Interviewer: The target is an HTH cro/C1-type domain-containing protein, with this sequence: MSERRSPTIRRRRLGAELRRQREAAGITIEVVAEQLECSASKISRIETGHTTATPRDVRDMLRIYGVVGAESDELVQIAREARQKGWWHPYSTVLVGAYVGLEAAASSIRAYEQQVVPGLLETEEYAGAMIRAARPDFTAEQVEQRVRVRLGRQSLLTQDDPVDLWVVLDEAVLSRPVGGDAVMRGQLKRLVEVAELPNVTLQVLPFEVGAHAGMDGTFTILSFPEPSDPDVVYAENATGGLFLEKSDELQKYSFIFDHIRAAAIRPEESIAHIAKLAEEPLWKWRPRSSPWT

The starting design is an 88-residue minibinder: SEPGSELEAEFQDNGDNVHVTIKVKLPHDDDDYTKEDIADIFEEALEEFGVDITVEVELEDYDDDLFEATLARRIFLIRAVLRRFLNR

Co-folded model of the target and the binder:
Amino acid sequence: MSERRSPTIRRRRLGAELRRQREAAGITIEVVAEQLECSASKISRIETGHTTATPRDVRDMLRIYGVVGAESDELVQIAREARQKGWWHPYSTVLVGAYVGLEAAASSIRAYEQQVVPGLLETEEYAGAMIRAARPDFTAEQVEQRVRVRLGRQSLLTQDDPVDLWVVLDEAVLSRPVGGDAVMRGQLKRLVEVAELPNVTLQVLPFEVGAHAGMDGTFTILSFPEPSDPDVVYAENATGGLFLEKSDELQKYSFIFDHIRAAAIRPEESIAHIAKLAEEPLWKWRPRSSPWT
Amino acid sequence: SEPGSELEAEFQDNGDNVHVTIKVKLPHDDDDYTKEDIADIFEEALEEFGVDITVEVELEDYDDDLFEATLARRIFLIRAVLRRFLNR
């Protein structure tokens, strides 16, 4: 299997040959730039390999230099190859198709979830209820399609070399009956089931803690298989999202997660609590009568 | 604050479209890539999503034989996160 060549090497070689042809023709950069209706700086950057000439630029330059025929065609083809889109995909880490997501690249995920069950742990019914609530304009088919995409990532937990997942769930996640009693009960049972996986750790952050390090909201820390690849943080809200690969910010989020994890109920006790909630009467999940209306 | 590389991407949903602001710090690439070249690469990589893009590039003063691999990794990550954000 041939190794992919750097666009930098191809650009430098092309640029050097264009310069050689211009000098051989006795033509100044200023004359070329004038004829091509561009800056002399652009011509200079092309010749030094600092920018990629388009196939049109190369053909036009060679015409000015009096280079035609097979020699011109060869250099134009080099320019096409140097501009080929998609060269930036890392072949060893890129999965083919639309299923490649952020989680698929990670070896480890640490997440704090303030309001909702994370997508890797959702049941079909829970995911559907969430999508219908967020997009009441969707048809049933549109909802089903979005659910299928979300559930498709869940094989990351059970495949060979599965991702390590550590999630701290705010107690609010467990207290909101998304989809109603039956749907939420099924979701709670799913959480108990996935916690049996050796690569999954779940903890509950109880209301009694009060204020805690994670009051600003949900976030996810992702780590990668290569030790030299830095961790990243992803956080989002209703109108925006933030993605960070910066050591100062990563240290802050790691500090927050460590404090949240330390304040949370132990994993075994958390699972026992979730299991109990799955069996409790519906009245714990129902809205109270509106004492403020 | 650290030598080497940093990446920040901020996504803002303005109702009708999403604006992506990318701030990237990359090792110095000698004469191979200008800041404009790098910004163009990010814009091309995100073109399919139909979003508004602002790219701010800072080049660090050190050589890195893995510059293109680092850039490719970051493009992959930003694309994956943007896809997740748009389908949230």

Where do they meet?

Designer: Every structure and every effect on binding described here is computed, with nothing measured. The binder's first strand pairs with the target's edge strand, from about Thr239 to Glu245. The binder's second helix lies alongside, against target Trp87, Trp88, Leu102, Phe224, Tyr234 and Phe243. Each round makes replacements in the template, meaning the best binder up to that point, and is judged against it.

Interviewer: What comes of Ile78 to Val, Val81 to Ala and Arg83 to Glu?

Designer: The trio outperforms the starting design in silico and becomes the template. All three sit in the second helix. Ala81 keeps target Tyr234 and Phe243 but lets go of Leu102. Position 78 has no stable contact before or after, and Glu83 only grazes target Tyr99. Smaller side chains may help the helix settle, but the contacts offer no clear explanation.

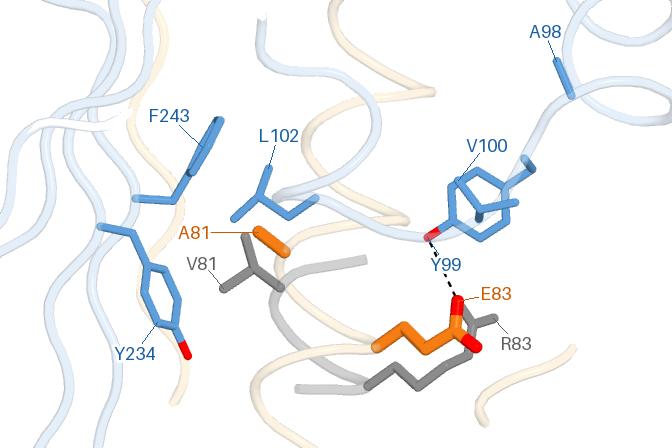
Val81 to Ala and Arg83 to Glu near target Tyr99, Leu102, Tyr234 and Phe243, with old side chains gray, new ones orange and target residues blue. Each close-up shows one of several predicted models, with close polar atoms joined by dashes; the discussion ignores those that don't recur across predictions.

Interviewer: And Ile41 to Asp, Thr70 to Arg and Arg84 to Phe?

Designer: This set outperforms the template in silico and is carried forward. In the second helix, Arg84 has a salt bridge to target Glu103 but sits near the like-charged Arg153. Phe84 lies against both, and Tyr234, plausibly trading repulsion for packing. In the first helix, Ile41 only brushes target Ile9, whereas Asp41 hydrogen-bonds to target Ser6 and Thr8 and meets Trp87. Position 70 has no lasting contact either way. The credit cannot be divided.

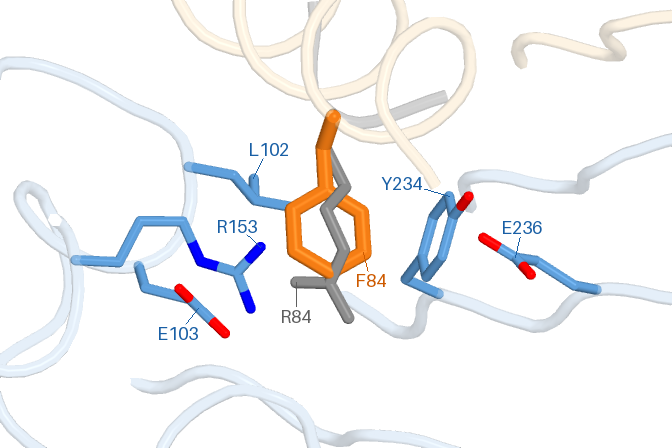
Arg84 to Phe among target Glu103, Arg153 and Tyr234.

Interviewer: How about Leu7 to Ile, Asp41 to Glu and Leu86 to Asn?

Designer: The result underperforms in silico. Ile7, in the first strand, retains leucine's contacts with target Phe243 and Glu245. Glu41 exchanges the bonds to target Ser6 and Thr8 for ones to target Arg83 and Trp87. Near the second helix's end, Asn86 loses a backbone hydrogen bond to target Arg146. Either loss could matter.

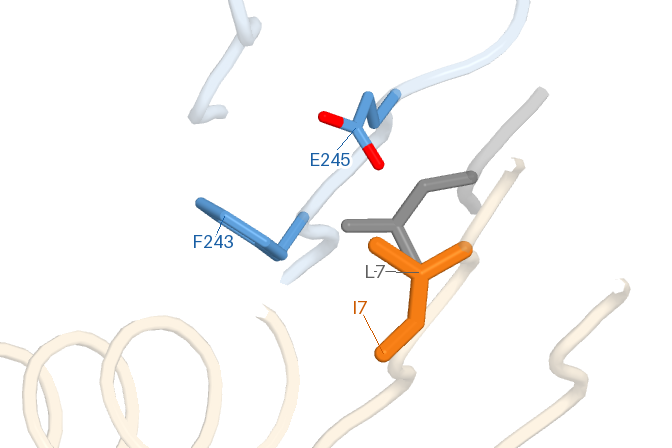
Leu7 to Ile beside target Phe243 and Glu245.

Interviewer: What follows from Pro3 to Asp with Glu10 to Arg?

Designer: In silico, the pair outperforms the template and takes its place. Loop position 3 stays off the target. On the strand, Glu10 only skims target Gly241 and Leu242, while Arg10 rests against Leu242, perhaps through its long hydrocarbon stem. Binder Val78 also reaches target Phe243 now. Closer packing may explain the gain, though neither replacement is tested alone.

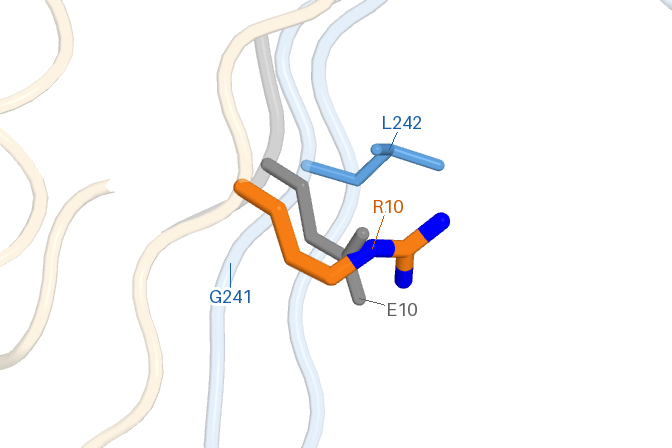
Glu10 to Arg next to target Gly241 and Leu242.

Interviewer: Take Tyr33 to Leu, Arg74 to Gln and Phe76 to Asp.

Designer: That combination underperforms in silico. In the second helix, Phe76 nestles among target Trp88, His89, Pro90, Val100 and Ala105. Aspartate, poorly suited to that largely nonpolar patch, offers only a hydrogen bond to target Ser92. Gln74 forfeits the salt bridge to target Glu245, loop position 33 loses a faint touch on target Thr51, and the binder moves on the surface.

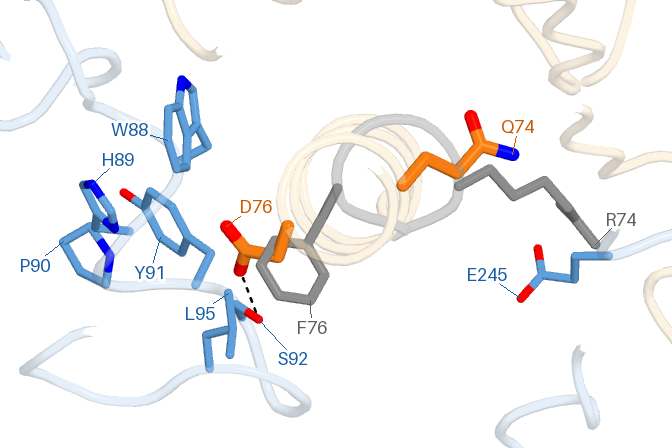
Phe76 to Asp and Arg74 to Gln near target Trp88, Pro90, Ser92 and Glu245.

Interviewer: What about Gln12 to Tyr, Phe76 to Tyr and Leu77 to Gln?

Designer: They underperform by a wide margin in silico. Tyr76 keeps all the partners phenylalanine has. On the strand, Tyr12 touches target Thr239 but lacks glutamine's hydrogen bonds to it. Gln77 puts a polar group where leucine lies against target Phe224 and Phe243, and loses Phe224. Positions 12 and 77 are therefore the likelier causes.

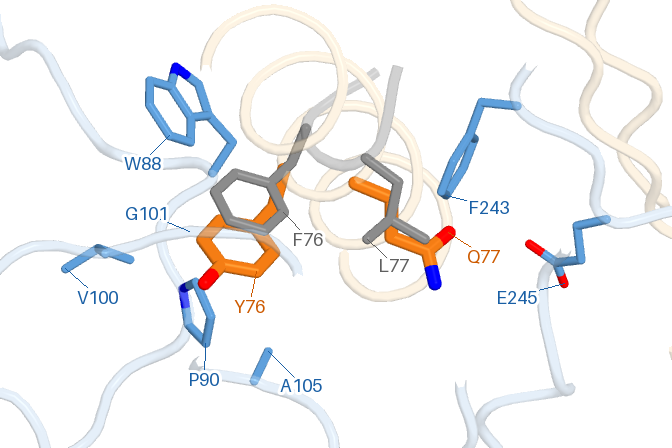
Phe76 to Tyr and Leu77 to Gln near target Trp88, Val100, Ala105 and Phe243.

Interviewer: And Leu7 to Phe, Phe76 to Leu and Leu77 to Phe?

Designer: Here the design underperforms heavily in silico. Phe7 and Phe77 keep their predecessors' partners, with Phe77 adding target Ala105. Leu76 holds target Trp88 but leaves the rest of its patch for Tyr91 and Ser92. The binder shifts, and its Val78 parts from target Phe243. Shape seems to matter beyond greasiness, and two extra rings around Phe243 may crowd it.

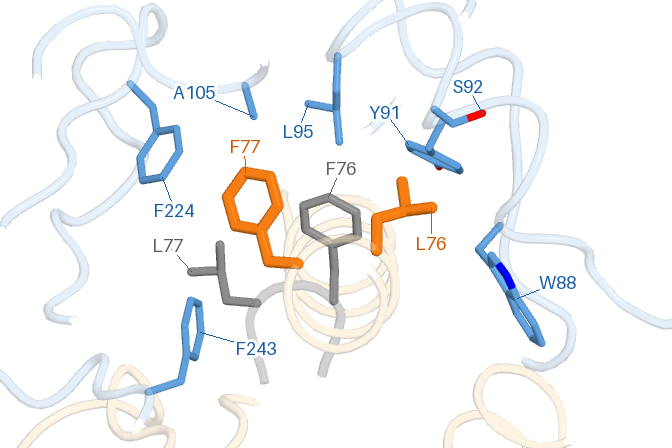
Phe76 to Leu and Leu77 to Phe near target Trp88, Tyr91, Phe224 and Phe243.

Interviewer: What if Tyr33 to Leu and Arg74 to Gln come by themselves?

Designer: The two underperform in silico, even with Phe76 intact, so the earlier setback cannot be pinned on Asp76 alone. Tyr33 has only slight contact with target Thr51 to lose. The more plausible cost is at position 74, where neutral glutamine cannot reproduce arginine's charge pairing with target Glu245.

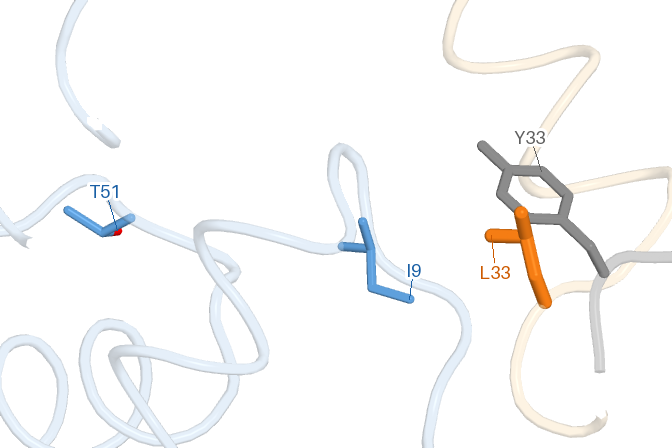
Tyr33 to Leu near target Ile9 and Thr51.

Interviewer: How do Tyr33 to Thr, Ile75 to Val and Phe84 to His fare?

Designer: They roughly match the template in silico, and it stays unchanged. Thr33 brushes target Lys42 instead of Thr51. In the second helix, the shorter Val75 keeps target Trp88 but loses Trp87, and His84 retains only target Tyr234. As the binder repositions, its Asp13 gains packing with target Thr239 and its Arg88 bonds to the backbone of target Ala238, possibly offsetting those losses.

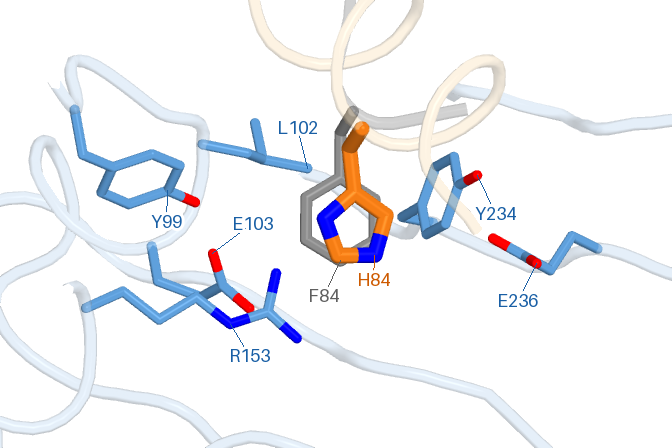
Phe84 to His among target Glu103, Arg153 and Tyr234.

Interviewer: Consider Leu7 to His, Gln12 to Leu and Glu44 to Asp.

Designer: In silico, this one underperforms severely. His7 preserves the backbone bond to target Glu245 but loses the nonpolar contact with Phe243. Leu12 has no side-chain group to hydrogen-bond with target Thr239. In the first helix, Asp44, one carbon shorter than glutamate, drops the salt bridge to target Arg83. Any of the three could contribute.

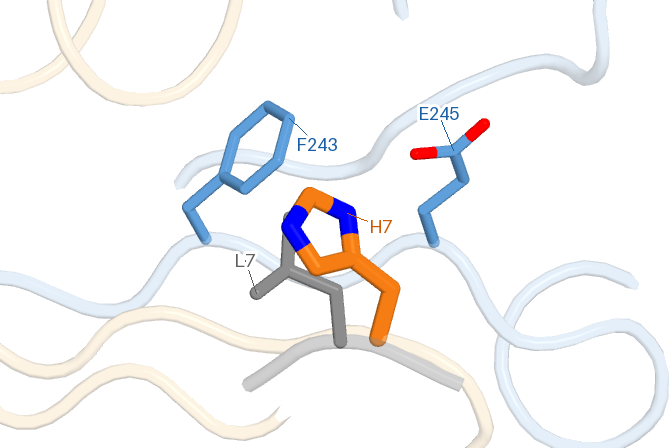
Leu7 to His beside target Phe243 and Glu245.

Interviewer: And Leu7 to Met, Glu8 to Leu and Glu44 to Asp?

Designer: That version underperforms in silico. Flexible, nonpolar Met7 keeps leucine's contacts. Its strand neighbor Leu8 holds target Leu242 but gives up Leu244 and the salt bridge to Lys246, while Asp44 again misses target Arg83. The two lost charge pairs are the most evident cost.

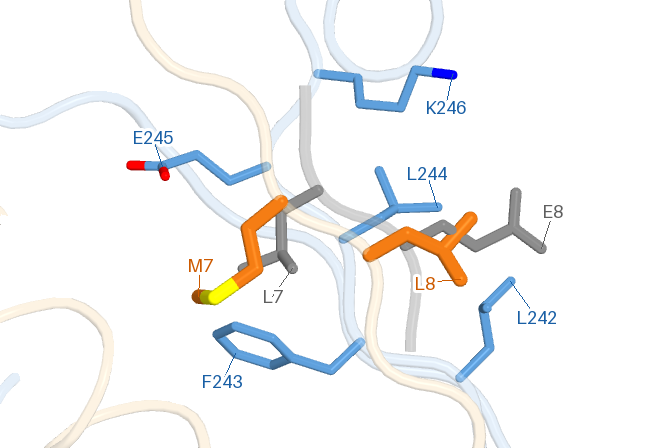
Leu7 to Met and Glu8 to Leu along target Leu242 to Lys246.

Interviewer: What happens with Ala9 to Gln and Phe11 to His?

Designer: The pair underperforms drastically in silico, and the prediction cannot place the binder reliably. In the template, these strand residues make backbone hydrogen bonds to target Phe243 and Gly241, respectively, and the Phe11 ring covers Gly241. A bulkier residue at 9 and a more polar one at 11 might disturb the pairing, but there are no dependable new contacts to check.

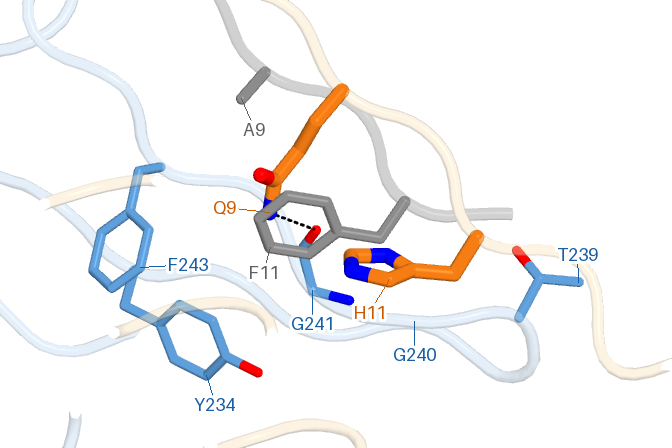
Ala9 to Gln and Phe11 to His near target Tyr234, Gly241 and Phe243.

Interviewer: What about Asp30 to Pro, Asp32 to Gly and Arg74 to Gln?

Designer: Together they underperform in silico. Both loop aspartates form salt bridges with target Arg45, and Asp32 also lies against target Ser41. Proline and glycine keep none of this. Since Gln74 also loses its bridge to target Glu245, the loop's share is uncertain.

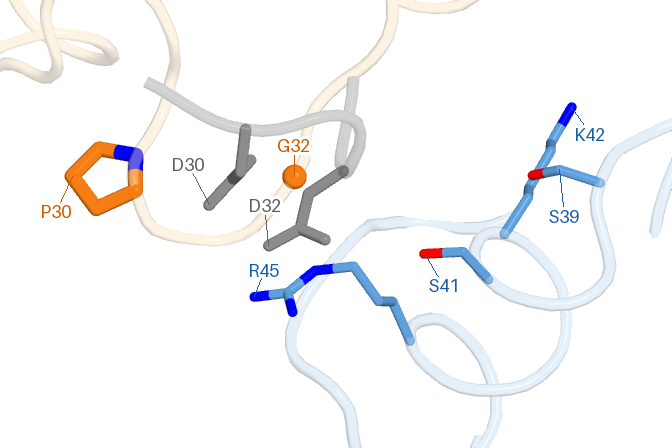
Asp30 to Pro and Asp32 to Gly near target Ser41, Lys42 and Arg45.

Interviewer: And Ser5 to Met, Glu6 to Asp and Leu77 to Ile?

Designer: A steep drop: the design underperforms in silico. Met5, just before the strand, grazes target Glu245 as serine does, and Asp6 still meets target Lys246. Ile77 keeps target Phe224 but swaps Phe243 for Val232, and binder Leu7 and Val78 lose Phe243 too. Isoleucine branches closer to the backbone than leucine, which may upset this whole cluster.

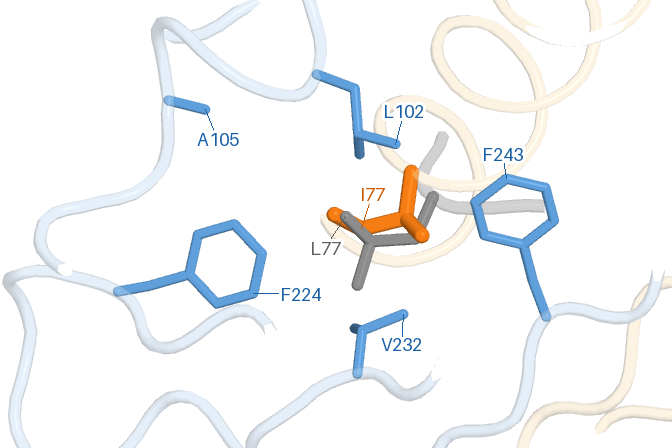
Leu77 to Ile among target Phe224, Val232 and Phe243.

Interviewer: How does the binder take Asp30 to Pro, Arg74 to Gln and Phe84 to Tyr?

Designer: It underperforms in silico. Tyr84 keeps phenylalanine's contacts with target Glu103, Arg153 and Tyr234. Suspicion falls instead on the salt bridges to target Arg45 and Glu245, which Pro30 and Gln74 give up.

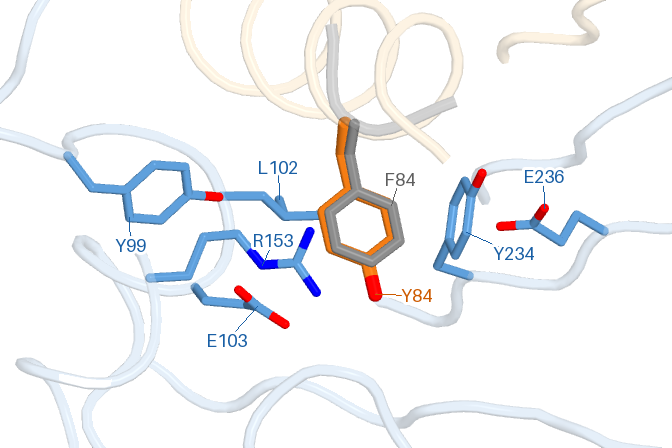
Phe84 to Tyr among target Glu103, Arg153 and Tyr234.

Interviewer: And Glu6 to Leu with Glu8 to Tyr?

Designer: These underperform the template greatly in silico. Leu6 turns from target Lys246 to Glu245. Tyr8 still covers target Leu242 and Leu244 but has no salt bridge to Lys246. The binder slides, and its Arg10 loses target Leu242. Removing both acids beside that lysine probably loosens this end of the strand.

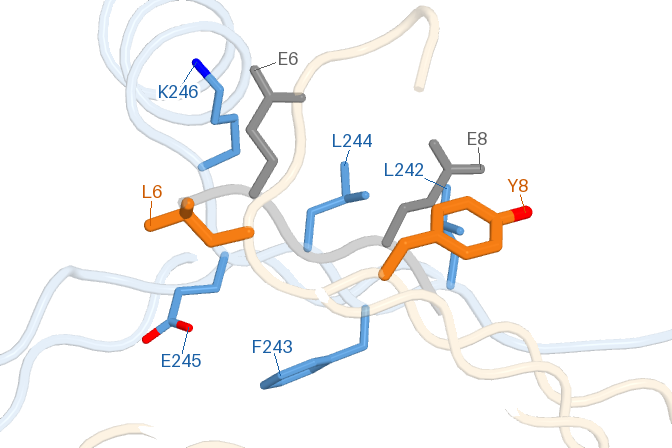
Glu6 to Leu and Glu8 to Tyr along target Leu242 to Lys246.

Interviewer: Which design comes out on top?

Designer: The template from round four, which far outperforms the start in silico and has a confidently predicted interface. It carries Pro3 to Asp, Glu10 to Arg, Ile41 to Asp, Thr70 to Arg, Ile78 to Val, Val81 to Ala, Arg83 to Glu and Arg84 to Phe.

Its sequence is: SEDGSELEARFQDNGDNVHVTIKVKLPHDDDDYTKEDIADDFEEALEEFGVDITVEVELEDYDDDLFEARLARRIFLVRAALEFFLNR

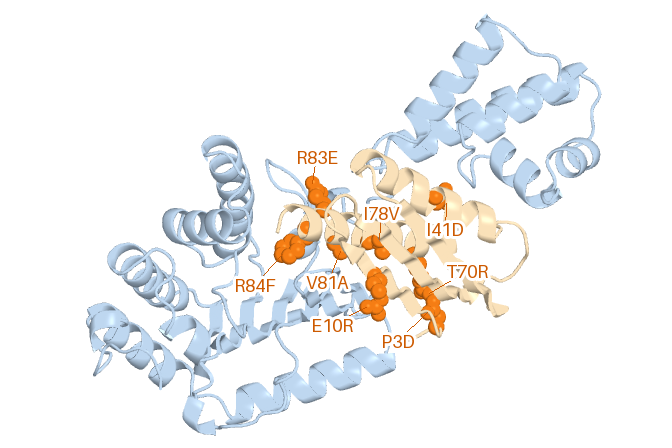
The whole final complex, with the target pale blue, the binder pale orange and side chains that differ from the start as orange spheres.

Interviewer: What does this target want from a binder?

Designer: With the caution that replacements always come in groups, the predictions favor a strand paired to the target's edge through binder positions 7, 9, 11 and 13. That strand does best with leucine at 7, a small residue at 9, phenylalanine at 11 and a hydrogen-bonding glutamine at 12.

On the second helix, they favor Phe76 in the patch by target Trp88, Leu77 between target Phe224 and Phe243, and compact Val78 and Ala81. A ring suits position 84, facing target Tyr234 and Arg153.

Around this core they favor complementary charges: binder Glu8 for target Lys246, Asp30 and Asp32 for target Arg45, Asp41 and Glu44 for target Arg83, and Arg74 for target Glu245. They argue against removing those charges, shortening Glu44, or putting polar or differently shaped side chains around target Phe243, especially at binder position 77, where every replacement belongs to a design predicted to bind far worse.